# Shaping a nanobody against a thioredoxin family protein

The target, a thioredoxin family protein from Cytophagales (possibly one domain of it): MKKASATQPNTALRSAQSAVLLIFFMPANLNTHPHRALLTALAESIQAQFGSHLRVLQIDEVENPDVMSSFGITETPTFVLVKQGVELWRQVGICTEKVLVSLIRQHLTDNK

The starting nanobody: QVQLVESGGGLVQAGGSLRLSCGASGTDTGFDVMGWYRQASGKQRELVASILLSGRTSYADSVKGRFTISRDNAKNTVYLQMNSLKPEDTAVYYCKAARFTTRGLDVYWGQGTQVTVSS

A model of the two together, with the target as the first chain:
Amino acid sequence: MKKASATQPNTALRSAQSAVLLIFFMPANLNTHPHRALLTALAESIQAQFGSHLRVLQIDEVENPDVMSSFGITETPTFVLVKQGVELWRQVGICTEKVLVSLIRQHLTDNK
Amino acid sequence: QVQLVESGGGLVQAGGSLRLSCGASGTDTGFDVMGWYRQASGKQRELVASILLSGRTSYADSVKGRFTISRDNAKNTVYLQMNSLKPEDTAVYYCKAARFTTRGLDVYWGQGTQVTVSS
């Protein structure tokens, strides 16, 4: 397993070097439950396709309003791709898996 | 283990200023989001300000223009400069830090520091 000690003195302690896809979910309630289930399935599918190259995180407004606010999320769902603390791309609103996967691949390739 | 320790709270007159600090120990890994929450007696905890690793900030409407959040990533520390304090700012202020991991979002909270603004 890797040790993360080599660059610890710089401006940031190490976050994972792989990219992160943040999926900002609508609040959990009876009206949103089916939509949240579809987003979870989408998140799991994307995670499976990218493996260790992408971390897919589901962000709930109720549990983590600071994350929502920090990224300026005003509509849900929203998808944000981040690498090494830098936002590379975002998609506001529902989007098909095919479109999301294509955009993620494009941005990961362009920034290698 | 990761521990967040707040300092800088206290009693201050309306119109005064305080600077809160929150240092993290027990980790050599930084945080993707750091921020401050507050909880007044009998009320729910509310977000005050947050700052991303990139330096992007966000503020509650009630504190915009009066409070400034900043971070020192080398020290794994977040600060809240509170100016033009009002009695309604009286609360326990909690530091929060979060990082993105393969298992999800790791979240840590401090124990809180009391800020009391007298009229």
């Amino acid at each position: 397993m890797k040790k993360a000690s080599a660059t610890q003195p710089n401006t940031a302690l190490r976050s994972a070097q792989s990219a992160v896809l943040l999926i900002f979910f609508m609040p959990a309630n009876l009206n949103t439950h089916p939509h949240r289930a579809l987003l979870t399935a989408l998140a799991e599918s994307i995670q499976a396709q990218f493996g260790s190259h992408l971390r897919v995180l589901q962000i709930d407004e109720v549990e983590n309003p600071d994350v929502m606010s920090s990224f300026g999320i005003t509509e849900t769902p929203t998808f944000v791709l981040v690498k090494q603390g830098v936002e590379l791309w975002r998609q506001v609103g529902i989007c098909t898996e095919k479109v999301l996967v294509s955009l993620i691949r494009q941005h990961l390739t362009d920034n290698k | 283990q990761v521990q967040l320790v707040e300092s800088g709270g206290g009693l201050v007159q309306a119109g005064g200023s305080l600077r809160l600090s929150c240092g993290a120990s027990g980790t050599d890994t930084g945080f993707d989001v750091m921020g401050w929450y507050r909880q007044a007696s009998g009320k729910q905890r509310e977000l005050v300000a947050s700052i991303l690793l990139s330096g992007r900030t966000s503020y509650a409407d009630s504190v915009k223009g009066r409070f400034t959040i900043s971070r020192d990533n080398a020290k794994n520390t977040v600060y809240l400069q509170m100016n033009s304090l009002k009695p309604e700012d009286t609360a326990v202020y909690y530091c929060k830090a979060a990082r993105f991991t393969t298992r999800g979002l790791d979240v840590y909270w401090g124990q809180g520091t009391q800020v009391t603004v007298s009229s």

The target site combines strand residues (Val20, Leu22, Arg55, Leu57, Ile59), a helical stretch (Pro65 to Phe71) and loops around Arg14 and Gly85. Below, residues belong to the binder unless marked as the target's, and numbering is sequential along each chain rather than by an antibody scheme. All structures and binding effects are computed, not measured.

Each trial mutates the current lead, initially the starting nanobody, which has no reliably predicted binding position.

## The binding loops: CDR1, CDR2 and CDR3

Trial 1 changes Ser54 to Asp in CDR2, with Phe100 to Asp, Gly104 to Asn and Leu105 to Phe in CDR3. It ranks lower. The loops gain negative charge, but neither version docks convincingly, so contacts cannot explain why.

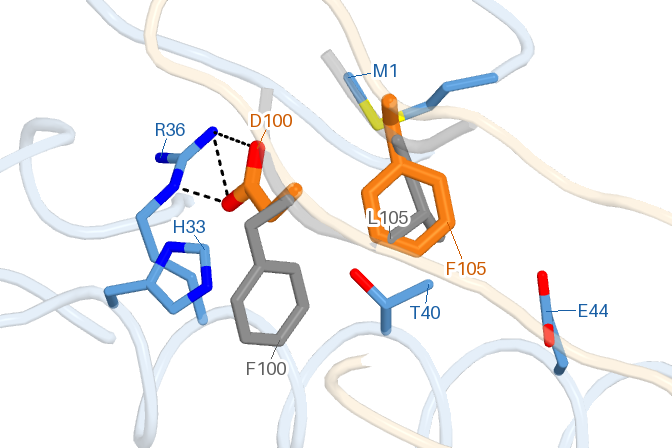
Phe100 to Asp and Leu105 to Phe near target His33, Arg36 and Thr40, with the old binder overlaid on the new pose (old side chains gray, new orange, target blue). Only one of the repeated predictions is pictured each time, with dashes for its possible hydrogen bonds; the text goes by what most predictions agree on, which may be fewer bonds.

Trial 2 changes only Leu52 to Phe in CDR2, and is predicted to impair binding. A rigid aromatic ring may fit less well than leucine, though the placement remains uncertain.

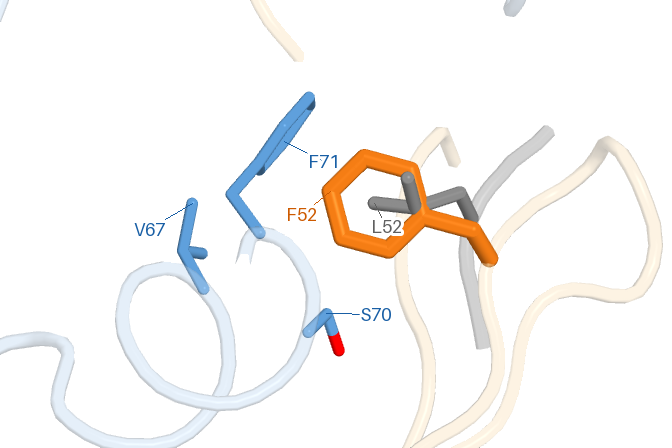
Leu52 to Phe beside target Val67, Ser70 and Phe71.

Trial 3 combines Asp28 to Ser, Gly30 to Arg and Val33 to Phe in CDR1 with Ser54 to Lys. The modelled interaction gets weaker. The added positive charge and bulk yield no dependable pose.

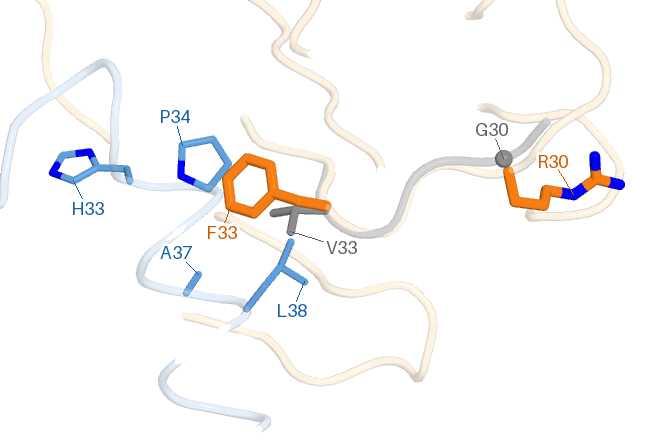
Val33 to Phe and Gly30 to Arg near target His33, Pro34 and Leu38, with the old binder overlaid.

Trial 4 makes Ser50 to Asp and Ser54 to Gly in CDR2, plus Phe100 to Met and Leu105 to Phe. The variant ranks lower, again without trustworthy contacts to interpret.

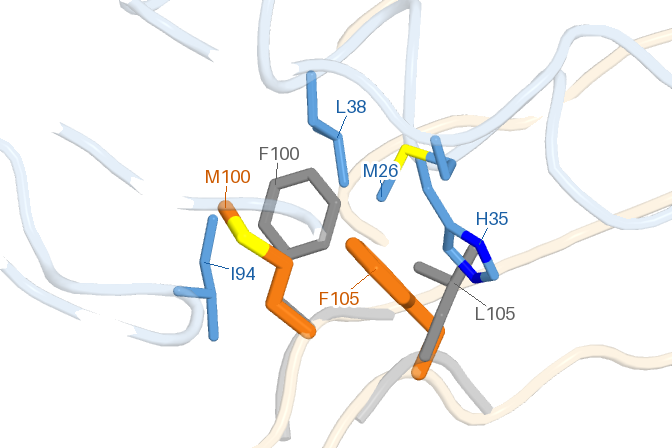
Phe100 to Met and Leu105 to Phe near target Met26, Leu38 and Ile94, with the old binder overlaid.

Trial 5 brings Asp28 to Glu, Gly30 to Tyr, Val33 to Ala and Phe100 to Tyr. These are predicted to impair binding. Docking stays unresolved, and the starting sequence remains the current lead.

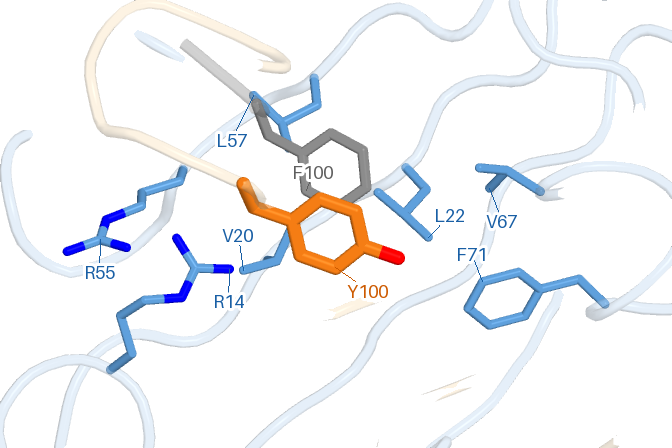
Phe100 to Tyr among target Val20, Leu22, Leu57 and Phe71.

## The target's strands and helix

Trial 6 changes Thr101 to Gly in CDR3. It ranks far higher and becomes the current lead. A credible pose appears, yet Gly101 only grazes target Arg55 and Leu57, so the benefit is probably indirect. Glycine lacks threonine's branched side chain and allows more backbone angles, which may let neighbouring Phe100 settle against the target's hydrophobic strand residues.

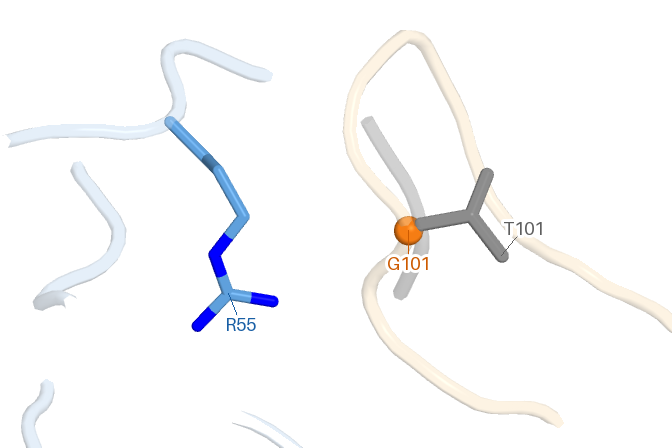
Thr101 to Gly beside target Arg55.

Trial 7 introduces Gly30 to Val, Asp32 to His, Ser50 to Asp and Arg103 to Tyr across the three loops. The modelled interaction gets much weaker, and the placement becomes unreliable. In the current lead, positions 30, 32 and 103 make little or no contact, whereas Ser50 hydrogen-bonds to target Ser70 and the backbone of target Asp66. An aspartate there might repel that acidic residue, although this mutation is not tested alone.

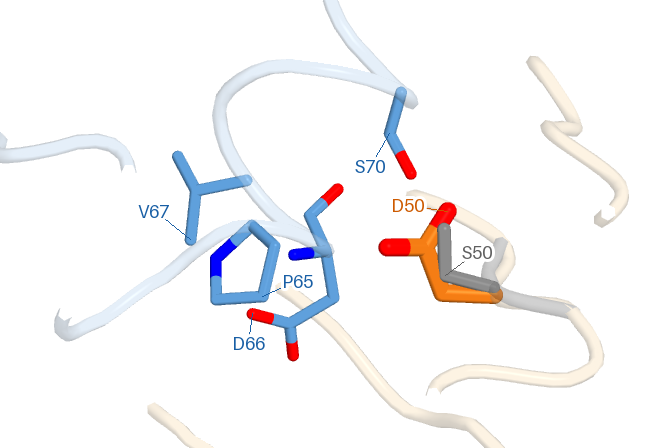
Ser50 to Asp, laid onto the earlier pose, near target Asp66 and Ser70.

Trial 8 changes Thr29 to Phe and Gly30 to Ile in CDR1, with Leu53 to Arg and Ser58 to Ala in CDR2. The set is predicted to improve binding and is carried forward. Leu53 only skimmed the target, while the longer Arg53 rests against target Gln84 and Gly85. Ala58 keeps serine's contact with target Ser69, and positions 29 and 30 lose faint contacts with target Thr11 and Arg14. Arg53 plausibly contributes, but the binder also moves, and no single mutation can take the credit.

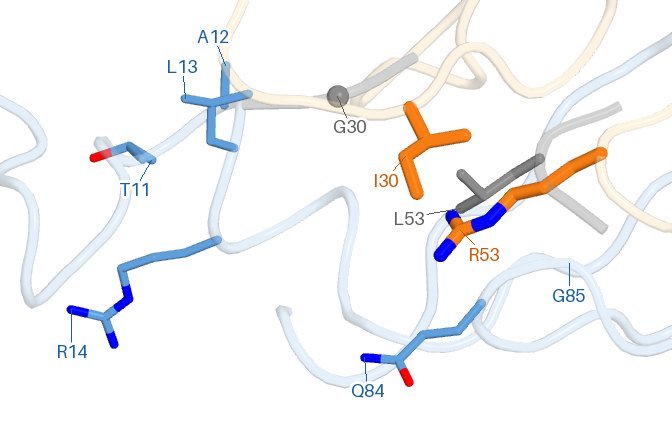
Leu53 to Arg and Gly30 to Ile, with target Arg14, Gln84 and Gly85.

Trial 9 makes Asp28 to Asn, Ser50 to Leu, Phe100 to Leu and Gly101 to Glu. It ranks far lower and has no dependable pose. In the current lead, Phe100 nestles among target Val20, Leu22, Leu57 and Phe71, and its backbone hydrogen-bonds to target Arg55. Leucine may cover this patch less fully. Leu50 also lacks serine's hydroxyl, and Glu101 gives up glycine's flexibility, so several causes are possible.

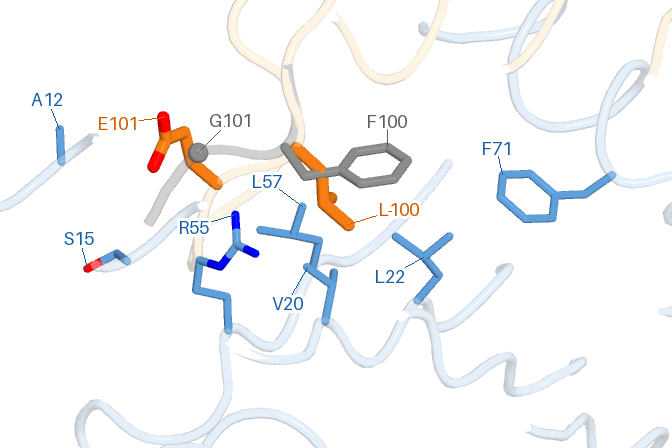
Phe100 to Leu and Gly101 to Glu, laid onto the earlier pose, near target Val20, Leu22, Arg55 and Phe71.

Trial 10 combines Ile51 to Leu, Leu52 to Phe, Gly101 to Leu and Gly104 to His. Together they are predicted to impair binding severely, leaving the docking uncertain. Leu52 had lain against target Ser70 and Phe71, while the other three touched the target only lightly. Phe52 is suspect from trial 2, and a side chain at 101 from trial 6.

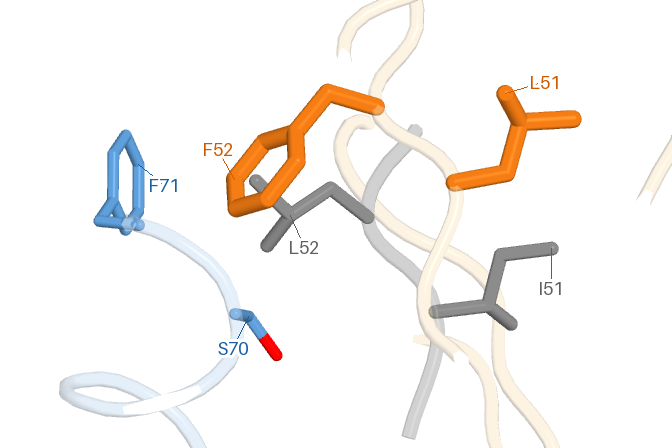
Leu52 to Phe and Ile51 to Leu beside target Ser70 and Phe71.

Trial 11 changes Asp28 to Asn, Arg53 to Leu, Thr102 to Pro and Gly104 to Pro. The modelled interaction gets weaker. Leu53 keeps contact with target Gly85 but loses target Gln84, and both proline positions lose light contacts with target Leu57. Ile30 now meets target Arg14, which Asn28 also brushes, but this does not compensate. Prolines restrict the backbone and may stiffen CDR3 unhelpfully.

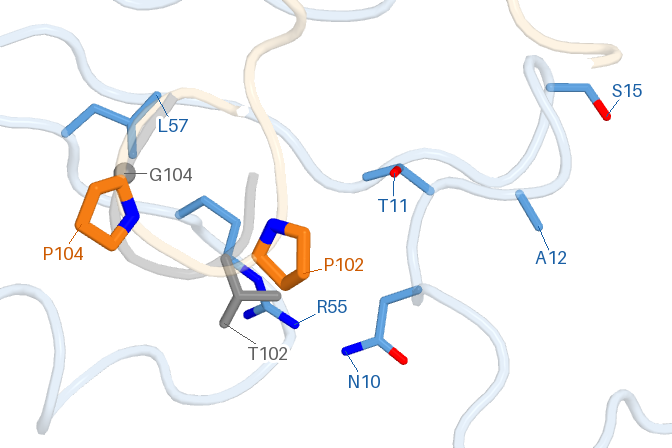
Thr102 to Pro and Gly104 to Pro near target Arg55 and Leu57.

## CDR2 and the neighbouring target surface

Trial 12 introduces Ile51 to Lys, Ser54 to Arg, Ala58 to Pro and Gly101 to Asp. The design ranks far lower and cannot be placed reliably. Three lightly contacting positions become charged, and proline may distort the backbone where Ala58 met target Ser69. Losing Gly101 is again a plausible cause.

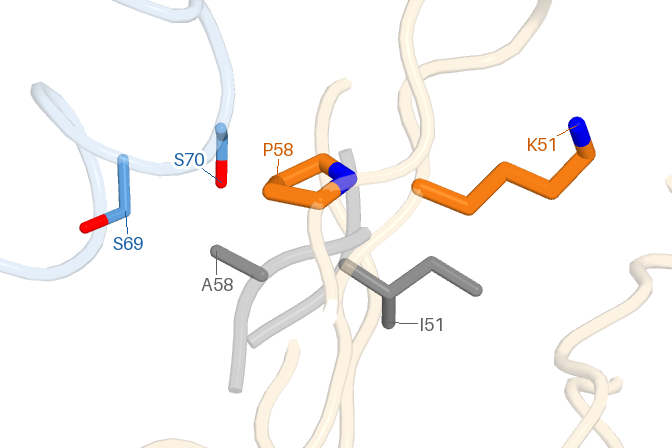
Ala58 to Pro and Ile51 to Lys beside target Ser69 and Ser70.

Trial 13 changes Asp28 to Thr alone, in CDR1. The ranking is essentially unchanged, and the current lead keeps Asp28. Neither residue makes a lasting contact with the target.

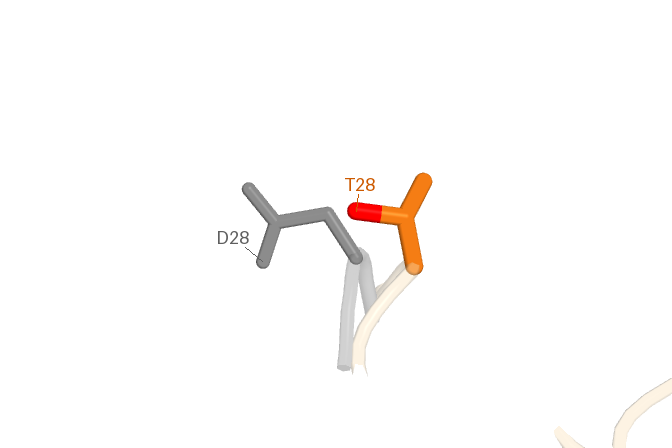
Asp28 to Thr, with the old binder overlaid and no target residue near enough to draw.

Trial 14 makes Leu52 to Phe and Arg56 to Tyr in CDR2, with Arg99 to Val and Arg103 to Ser in CDR3. The modelled interaction gets much weaker. Arg56 had hydrogen-bonded to the backbone of target Ser70 and Phe71, despite the like charge of nearby target Arg90. Tyr56 still lies against both but bonds to target Glu87 instead. The binder shifts: position 52 trades target Ser70 for target Gly85, Arg53 leaves target Gln84, and Phe100 leaves target Phe71. Positions 99 and 103 make little or no contact either way, so the CDR2 mutations seem likelier causes.

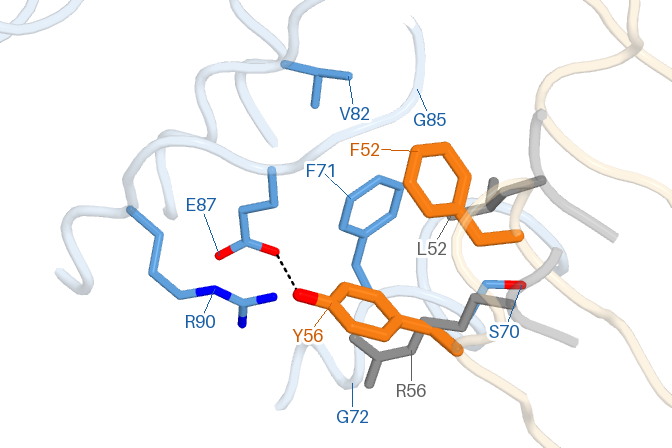
Arg56 to Tyr and Leu52 to Phe near target Ser70, Phe71, Glu87 and Arg90.

## CDR1 and the flanks of CDR3

Trial 15 changes Asp28 to Thr and Phe31 to Ile in CDR1, with Ala98 to Ser and Thr102 to Glu in CDR3. It ranks higher and becomes the current lead. Position 28, previously free, now hydrogen-bonds to target Arg14, including backbone to backbone, and Phe29 settles against target Arg14, Ser15 and Ala16. Glu102 leans on target Arg55, which threonine only grazed, and the opposite charges may help. Position 31 stays out of contact, while Ser98 brushes target Asp66 and Val33 leaves it. Since Thr28 alone was neutral, its new bonds probably depend on the accompanying mutations.

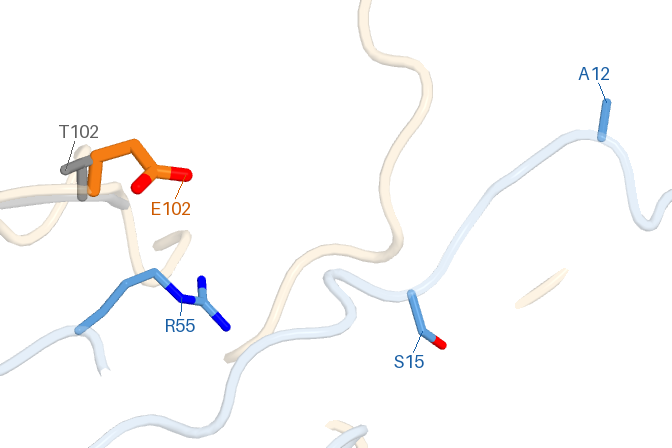
Thr102 to Glu near target Ala12, Ser15 and Arg55.

Trial 16 combines Phe29 to Leu, Ser50 to Glu, Glu102 to Gln and Leu105 to Ile. This is predicted to impair binding greatly, and no convincing pose remains. All four original residues contacted the target, including Leu105 against target Ile59 and Asn64. Placing an acid beside target Asp66 echoes trial 7, but the effects cannot be separated.

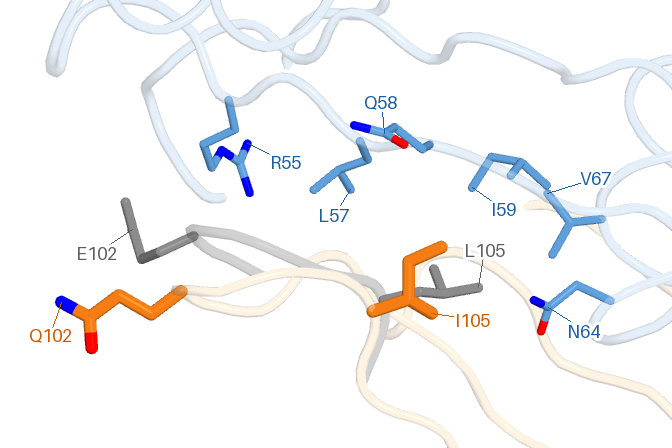
Leu105 to Ile and Glu102 to Gln, laid onto the earlier pose, near target Arg55, Ile59 and Asn64.

## What this target wants from a binder

The best design comes from trial 15, retains the mutations of trials 6 and 8, and ranks far higher than the start: QVQLVESGGGLVQAGGSLRLSCGASGTTFIIDVMGWYRQASGKQRELVASILRSGRTAYADSVKGRFTISRDNAKNTVYLQMNSLKPEDTAVYYCKASRFGERGLDVYWGQGTQVTVSS

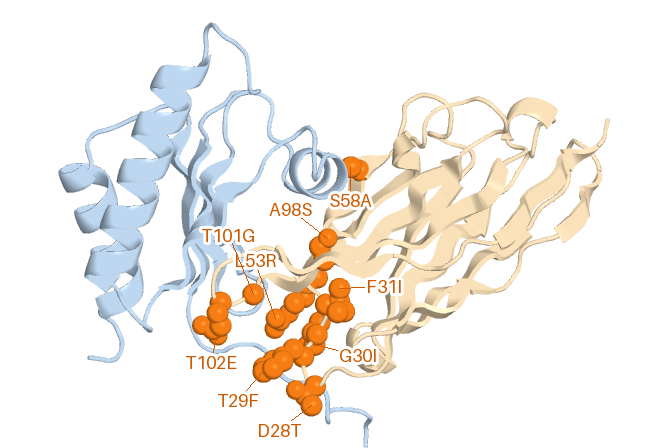
The final complex, with the target pale blue, the binder pale orange and side chains that differ from the start as orange spheres.

The predictions favor a hydrophobic centre, with Phe100 on the target's Val20, Leu22, Leu57 and Phe71 patch, flanked by Leu52 and Leu105. They also favor glycine at 101, the only gain traced to a single mutation.

Polar groups hold the target's helix in the model. Small Ser50 bonds to target Asp66 and Ser70, and Arg56 bonds to the helix backbone. Target Asp66 also receives a salt bridge from Lys96 and a hydrogen bond from framework Tyr37, though neither position is varied. At the rim, Thr28, Phe29 and Ile30 follow the target's Arg14 loop, the long Arg53 bonds to target Ser15 and Gln84, and acidic Glu102 meets target Arg55.

The predictions disfavor phenylalanine at 52 and threonine at 101. More tentatively, because the evidence comes from combined mutations, they argue against other side chains at 101, larger or acidic residues at 50, prolines in CDR3, and replacing Arg56 or Phe100.